# Substitutions in an antibody Fv against a ferredoxin subunit

The target was a non-heme iron oxygenase ferredoxin subunit from Gammaproteobacteria, possibly a single domain of it.

Target sequence: MTSKTPGKKPAEPLGEFTRFCPLADVPAGTRKALKMGDSWVLVINANDRLFAVAGLCSHQAKPLLNGRVRNCRITCPVHGARFDLATGEALDLPATKPIATYDLRVVDGWIEVCL

Starting Fv, numbered sequentially along each chain: VH: QVQLQESGPGLVAPSQSLSITCTVSGFSLDDYVVNWVRQPPGKGLEWLGMIWSEGDTYYNSALKSRLSISKDNSKSQVFLKMNSLHTDDTARYYCARQEFRALRYWGQGTTVTVSS VL: DIVLTQSPASLSASVGETVTITCRASGNAGDAVAWYQQKQGKSPQLLVYYASNLSDGVPSRFSGSGSGTQYSLKINSLQPDDFGSYYCQHADYVSTFGGGTKLEIK

Co-folded model of the target and the binder:
């Protein structure tokens, strides 16, 4: 009964799913960032599981795109803060606030994200 | 060129342990998830477990107490161990590389017979 | 753990017919459903991944569809080479296969 996907919100999503990119663009071990509305969204394929997170670090809003991904965590390349990809939780200083995580699905060959 | 090849003991007695090696080439185990699947003669496919690129393992819930999956990235090998064998464990054993939550590349499989 | 109920268990059809095989999941599979063909004595071959994406080299007469708990594989204009067994799979932290469908061409 409980969700097996870490970082899934307990409440139903309030927004709509919007196409992000073709699934084939994000094979295992890769990532893609796109601006969706006013938000940068980073989709990461780690261990053949897809995550959608804020594209900017919660510490001073620096891009996460080139951050190292290891153990389903991303390291901000500017300040070295790490974030859990499933929950968005900040794991070490200087970041103290989580990054947003977004619901994600694959429909008709497209990755879709709900902001 | 992606290849996977299984190597196992062929014949094993009941109550003993099974060890199978999957040797891979054309890709790095640091980057991909590898699964183990078996198929008893004349029957369907049964998923056994997988090992993530980063080393985490997940197992078929019914078999978990008897299974162990490990790997050695430097040797390009993934290992399956199954304890306490019964004749029902007779099957063809496959390793397969996962891609987009599906098994795109399969080994040819190795047959293991559990018999006195 | 999600259980997949695949139907029918066996199917006979003529060359040129269209057939559909179904796979029902006991819970939402999130479109992480794959379909495989296995010819006798051979390893399975991937046909469809993520419910509807055709694997490279698979003829376009194969198609996958579905969402949530209901998934289907459709084979248009059956060819003699399509004889064999077909399996659905859901991949998550624990993966499962459907029981299989044996397709015989008449």
């Amino acid at each position: 009964m409980t969700s097996k996907t870490p970082g899934k919100k307990p409440a139903e999503p309030l927004g709509e799913f919007t196409r992000f990119c073709p699934l084939a663009d994000v094979p295992a071990g890769t990532r893609k960032a796109l601006k969706m509305g006013d938000s940068w969204v980073l989709v990461i394929n780690a261990n053949d599981r897809l995550f959608a997170v804020a594209g900017l670090c919660s510490h001073q809003a620096k891009p996460l795109l080139n951050g190292r991904v290891r153990n389903c965590r991303i390291t901000c390349p500017v300040h070295g803060a790490r974030f859990d990809l499933a929950t968005g939780e900040a794991l070490d200083l200087p970041a103290t606030k989580p990054i947003a995580t977004y619901d994600l699905r694959v429909v008709d060959g497209w990755i879709e994200v709900c902001l | 060129q992606v290849q996977l090849q299984e190597s196992g003991p062929g014949l094993v007695a009941p109550s003993q342990s099974l060890s199978i090696t999957c040797t891979v080439s054309g890709f790095s185990l640091d980057d991909y998830v590898v699964n183990w699947v078996r198929q008893p003669p004349g029957k369907g496919l049964e998923w056994l477990g997988m090992i993530w690129s980063e080393g985490d393992t997940y197992y078929n819930s019914a078999l978990k107490s008897r299974l162990s999956i490990s790997k050695d990235n430097s040797k390009s090998q993934v290992f399956l161990k199954m304890n306490s064998l019964h004749t029902d464990d007779t099957a063809r054993y496959y390793c397969a590389r996962q891609e987009f939550r599906a098994l795109r590349y399969w080994g040819q499989g190795t047959t293991v017979t559990v018999s006195s | 753990d999600i259980v997949l109920t695949q139907s029918p268990a066996s199917l006979s059809a003529s060359v040129g017919e269209t057939v559909t095989i179904t796979c029902r999941a006991s819970g939402n599979a999130g479109d992480a459903v794959a379909w495989y063909q296995q010819k006798q004595g051979k390893s399975p071959q991937l046909l469809v991944y993520y419910a509807s994406n055709l694997s490279d080299g698979v003829p376009s007469r194969f198609s996958g569809s579905g969402s949530g708990t209901q998934y289907s594989l459709k084979i248009n204009s059956l060819q003699p080479d399509d004889f064999g067994s077909y399996y659905c799979q859901h991949a998550d932290y624990v993966s499962t296969f459907g029981g299989g469908t044996k397709l015989e061409i008449k």

All structures and binding outcomes here were computed from models, not measured.

## Round 1

The binder with light Asp92Tyr was predicted to fall far short of the parent sequence, at this point the starting design. Asp92, in CDR-L3, had formed a salt bridge with Arg49 on a target strand. Neutral tyrosine cannot supply that charge, which may explain why the variant found no reliable binding pose.

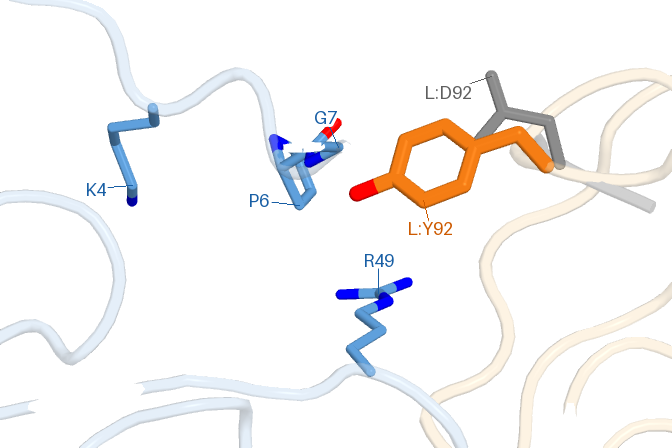
Light Asp92Tyr near target Arg49, with the old side chain gray, the new one orange and target residues blue. Here and below, any dashes link polar atoms that lie close in one sampled model; some don't hold up in repeat predictions, and the text doesn't count them.

## Round 2

Binding was evaluated for heavy Glu54Leu, light Tyr50Phe and light Tyr93Lys, which together were predicted to hurt it badly. Glu54 had hydrogen-bonded to target Asn47 and the Asn71 backbone, Tyr50 had rested against target Val106, and Tyr93 had packed and hydrogen-bonded with target Arg49. Lost polar groups or a lysine facing arginine could each be responsible, but the pose became too uncertain to tell.

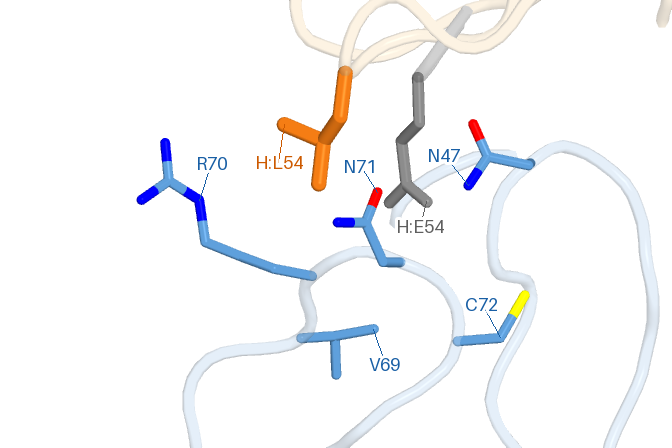
Heavy Glu54Leu with target Asn47, Arg70 and Asn71.

## Round 3

With light Asp92Gly and Tyr93Asp, binding was expected to decrease relative to the parent sequence. The pair shifted the negative charge along by one residue and removed the ring lying against target Arg49. No dependable pose emerged, suggesting that the relocated acid could not replace the original arrangement.

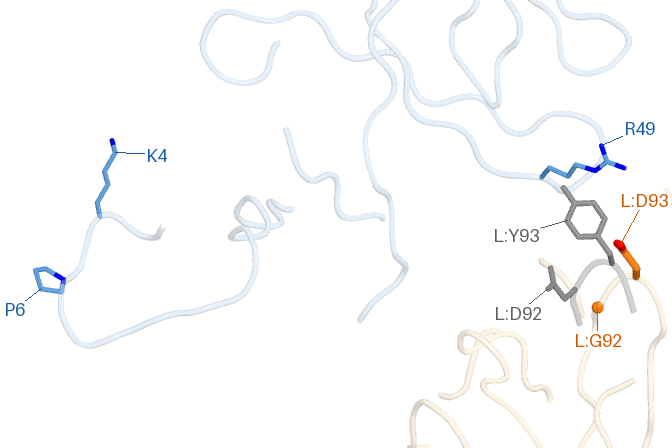
Light Asp92Gly and Tyr93Asp with target Lys4, Pro6 and Arg49.

## Round 4

The prediction was that heavy Ser53Asp greatly weakened binding. This CDR-H2 serine had hydrogen-bonded to target Asn47 through both backbone and side chain, whereas the variant could not be placed with confidence. An added acid may be unwelcome beside heavy Glu54 and a target loop carrying Asp48.

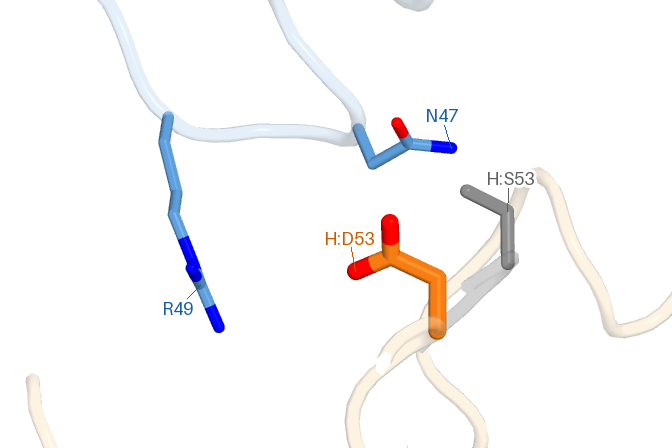
Heavy Ser53Asp with target Asn47 and Arg49.

## Round 5

The binder with light Tyr93Phe was predicted to roughly match the parent sequence, and the substitution was not kept. Phenylalanine lost the hydrogen bond to target Arg49 but still packed against it, so the hydroxyl apparently contributed little.

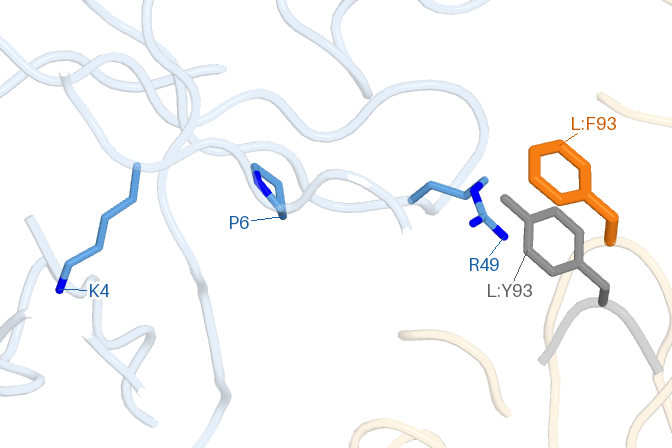
Light Tyr93Phe with target Lys4, Pro6 and Arg49.

## Round 6

Heavy Ser53Ala, light Asp31Arg and light Tyr93Asp were evaluated together and predicted to hurt binding severely. They removed the hydroxyl facing target Asn47, reversed a CDR-L1 charge that had no consistent target partner, and took the ring away from target Arg49. The pose was unresolved, and no single substitution could be blamed.

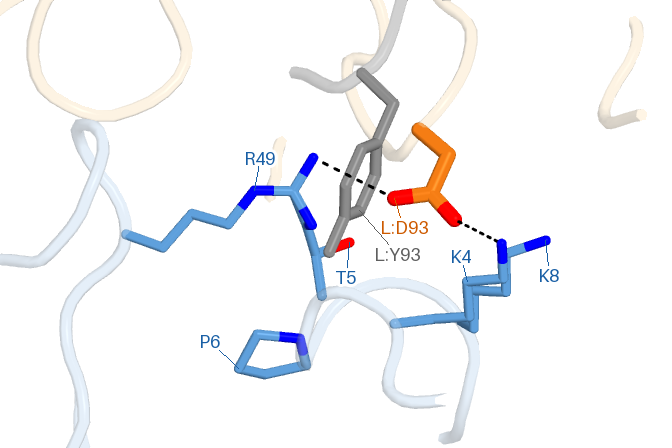
Light Tyr93Asp with target Lys4, Lys8 and Arg49.

## Round 7

For light Tyr50Phe with light Asp92Ile, binding was expected to drop sharply. Phenylalanine preserved the CDR-L2 ring that had touched target Val106, but isoleucine could not form a salt bridge with target Arg49. The lack of a credible pose echoed round 1, though Tyr50Phe may also have contributed.

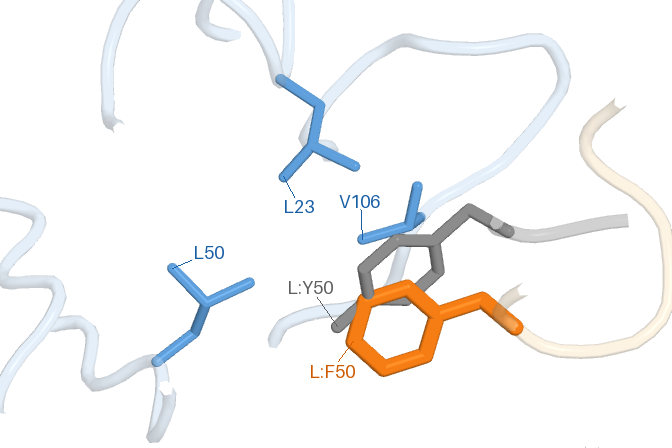
Light Tyr50Phe with target Leu23, Leu50 and Val106.

## Round 8

The models suggested that heavy Glu99Gln strengthened binding, and this variant became the parent sequence. Both side chains at this CDR-H3 position only grazed target Asp48, so direct contacts did not explain the gain. Replacing an acid with a similarly sized amide plausibly relieved repulsion from that aspartate.

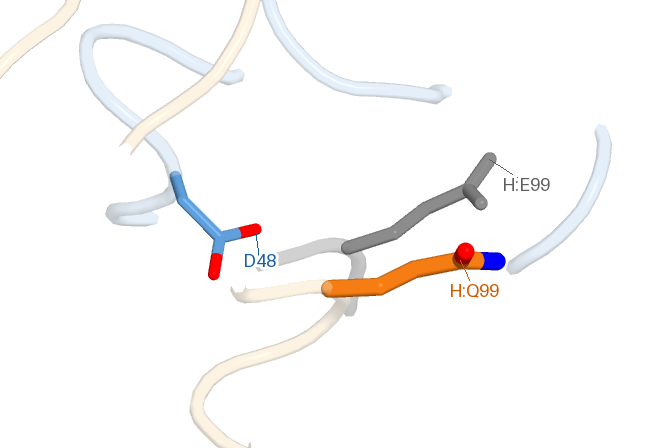
Heavy Glu99Gln with target Asp48.

## Round 9

The binder with light Tyr93Asp alone was predicted to bind far more weakly than the new parent sequence. Aspartate traded ring packing for a salt bridge with target Arg49, but heavy Trp52 stopped packing on that arginine and heavy Glu54 on target Asn47. In this background, the bridge seemingly cost more in fit than it returned.

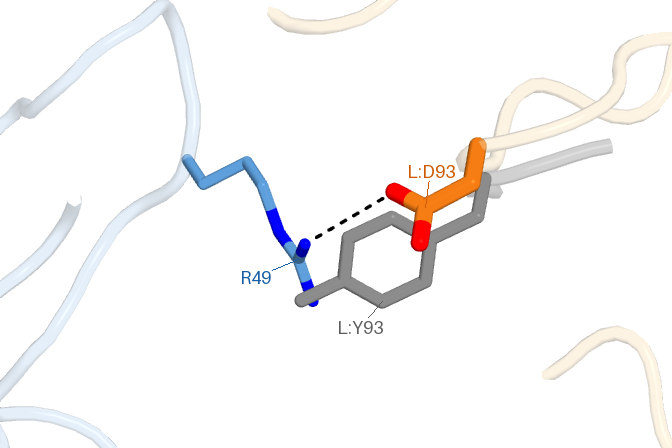
Light Tyr93Asp with target Arg49.

## Round 10

Binding was evaluated for heavy Trp52Asn with heavy Ser53Ile, which were predicted to help and were both carried forward. Tryptophan had covered target Asn47, Arg49 and Cys72, while the smaller asparagine touched only Asn47. Isoleucine kept the backbone hydrogen bond to Asn47 and exchanged the serine's side-chain bond for packing.

Elsewhere, light Asn53 gained packing on target Val106, and light Tyr93 recovered its hydrogen bond to target Arg49. Heavy Gln98, heavy Phe100 and light Tyr49 lost packing on target Asp48, Pro27 and Leu23, respectively. The Fv may have settled into a better fit, though neither substitution could be credited alone.

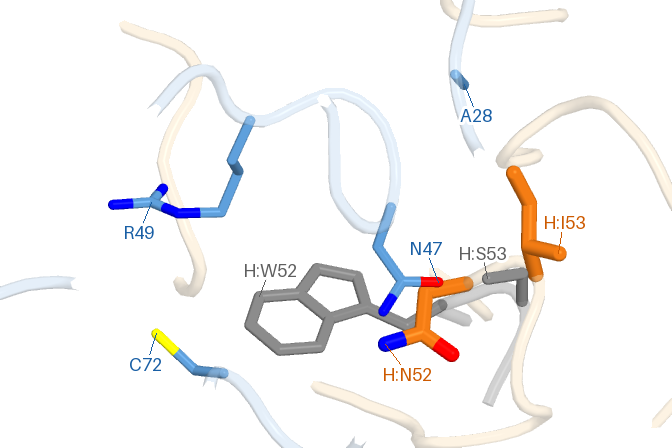
Heavy Trp52Asn and Ser53Ile with target Asn47, Arg49 and Cys72.

## Round 11

With heavy Asp31Ile, binding was expected to decrease. This CDR-H1 position barely reached target Ala28 with either side chain, so the contacts offered no explanation.

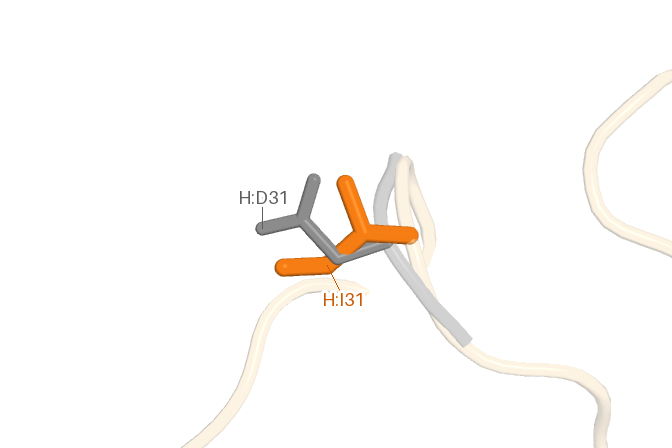
Heavy Asp31Ile, with no target residue close enough to be drawn.

## Round 12

The prediction was that heavy Asn52Thr left binding about unchanged, so asparagine stayed. Both packed against target Asn47, suggesting that either small polar side chain could do the job.

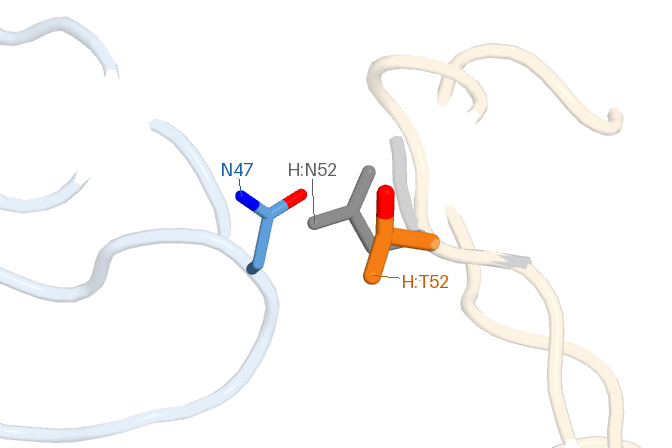
Heavy Asn52Thr with target Asn47.

## Round 13

The binder with heavy Asp56Asn, heavy Phe100Ala and light Tyr93Phe was predicted to perform far below the parent sequence, with no trustworthy pose. Asp56 had only brushed target Asn71, and Tyr93Phe had been tolerated earlier. Suspicion therefore fell on Phe100, which had packed on Leu23 in a target helix and hydrogen-bonded through its backbone to target Asp48. Alanine could offer that backbone but little of the packing.

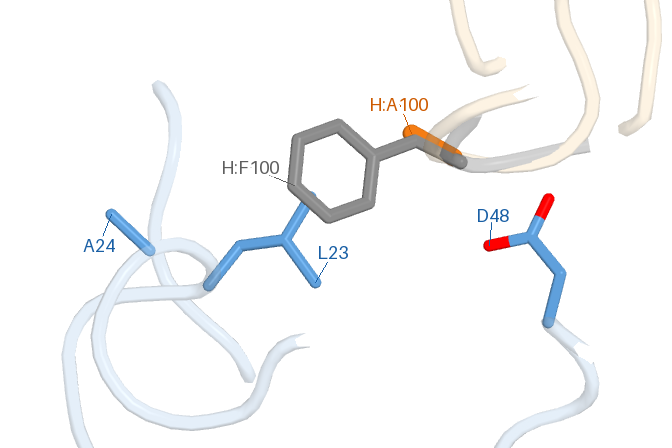
Heavy Phe100Ala with target Leu23, Ala24 and Asp48.

## Round 14

Light Tyr50Arg, Ser52Gly and Asp92Pro were evaluated together and predicted to hurt binding greatly. Tyr50 had packed on target Leu23 and Val106, a hydrophobic patch poorly suited to a charge, while Ser52 had only skimmed Val106. Proline also removed the salt bridge to target Arg49. No convincing pose remained to separate these effects.

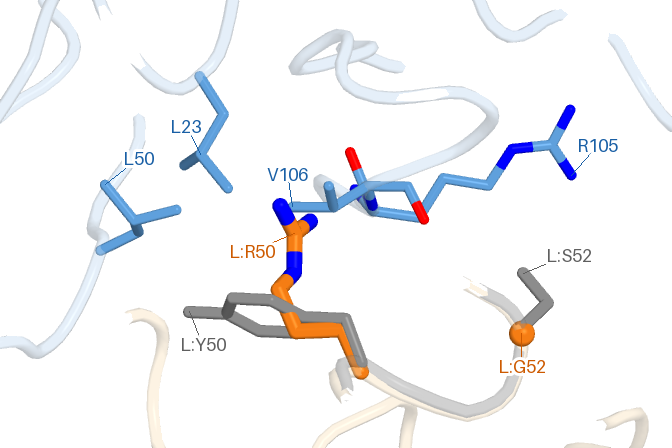
Light Tyr50Arg and Ser52Gly, laid onto the earlier design's pose, with target Leu23, Arg105 and Val106.

## Round 15

With heavy Phe100Tyr, light Ser52Thr and light Tyr93Asp, binding was expected to increase, and all three were kept. Tyr100 preserved the packing on target Leu23 and the backbone bond to target Asp48, while Thr52 remained marginal to target Val106. Asp93 gave up the tyrosine's packing and hydrogen bond to join light Asp92 in salt-bridging target Arg49.

Unlike in round 9, no contacts were lost elsewhere. The remodelled CDR-H2 may have accommodated the second acid, or the accompanying substitutions may have offset its cost.

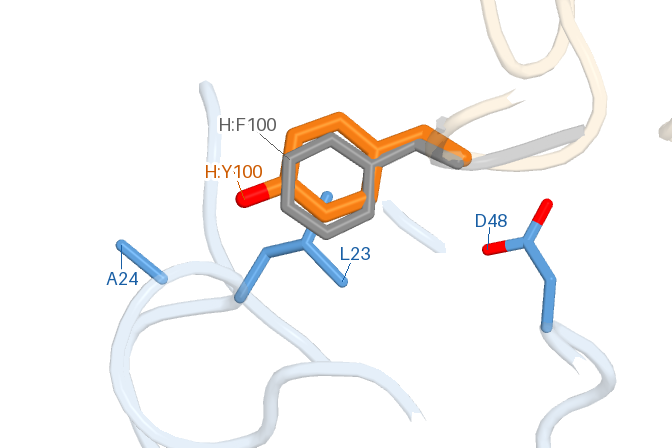
Heavy Phe100Tyr with target Leu23, Ala24 and Asp48.

## What the target wants from a binder

The round 15 design was the best overall, with a confidently modelled interface and far better predicted binding than the start. It carried heavy Trp52Asn, Ser53Ile, Glu99Gln and Phe100Tyr, plus light Ser52Thr and Tyr93Asp.

Final sequence: VH: QVQLQESGPGLVAPSQSLSITCTVSGFSLDDYVVNWVRQPPGKGLEWLGMINIEGDTYYNSALKSRLSISKDNSKSQVFLKMNSLHTDDTARYYCARQQYRALRYWGQGTTVTVSS VL: DIVLTQSPASLSASVGETVTITCRASGNAGDAVAWYQQKQGKSPQLLVYYATNLSDGVPSRFSGSGSGTQYSLKINSLQPDDFGSYYCQHADDVSTFGGGTKLEIK

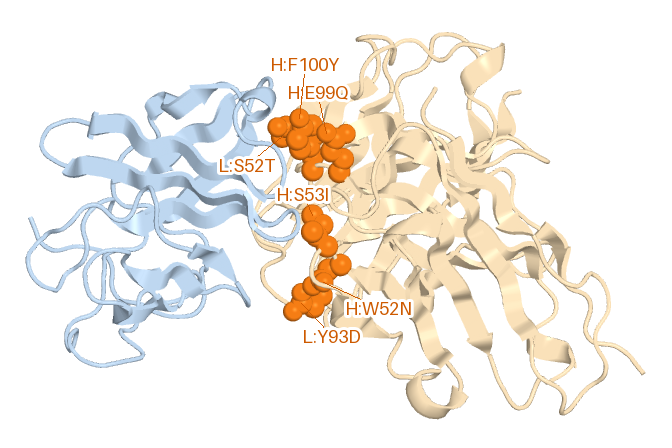
The final complex, with the target pale blue, the binder pale orange and side chains that differ from the start shown as orange spheres.

The predictions favored an acid at light 92 facing target Arg49, and aromatic rings at heavy 100 and light 50 against target Leu23 and, for the latter, Val106, although neither ring was changed alone. Around target Asn47, they favored a small polar residue at heavy 52 paired with heavy Ile53, beside hydrogen-bonding heavy Glu54. Target Asp48 was held by heavy Gln98 and the backbones of heavy 100 and 101, with a neutral amide preferred at heavy 99. Light Asn53 hydrogen-bonded to the backbone of target Val106, Asp108 and Gly109.

The predictions argued against removing light Asp92, placing an acid at heavy 53 or putting isoleucine at heavy 31. Light 93 accepted either tyrosine or phenylalanine early on, but aspartate there was favored only alongside the other final substitutions.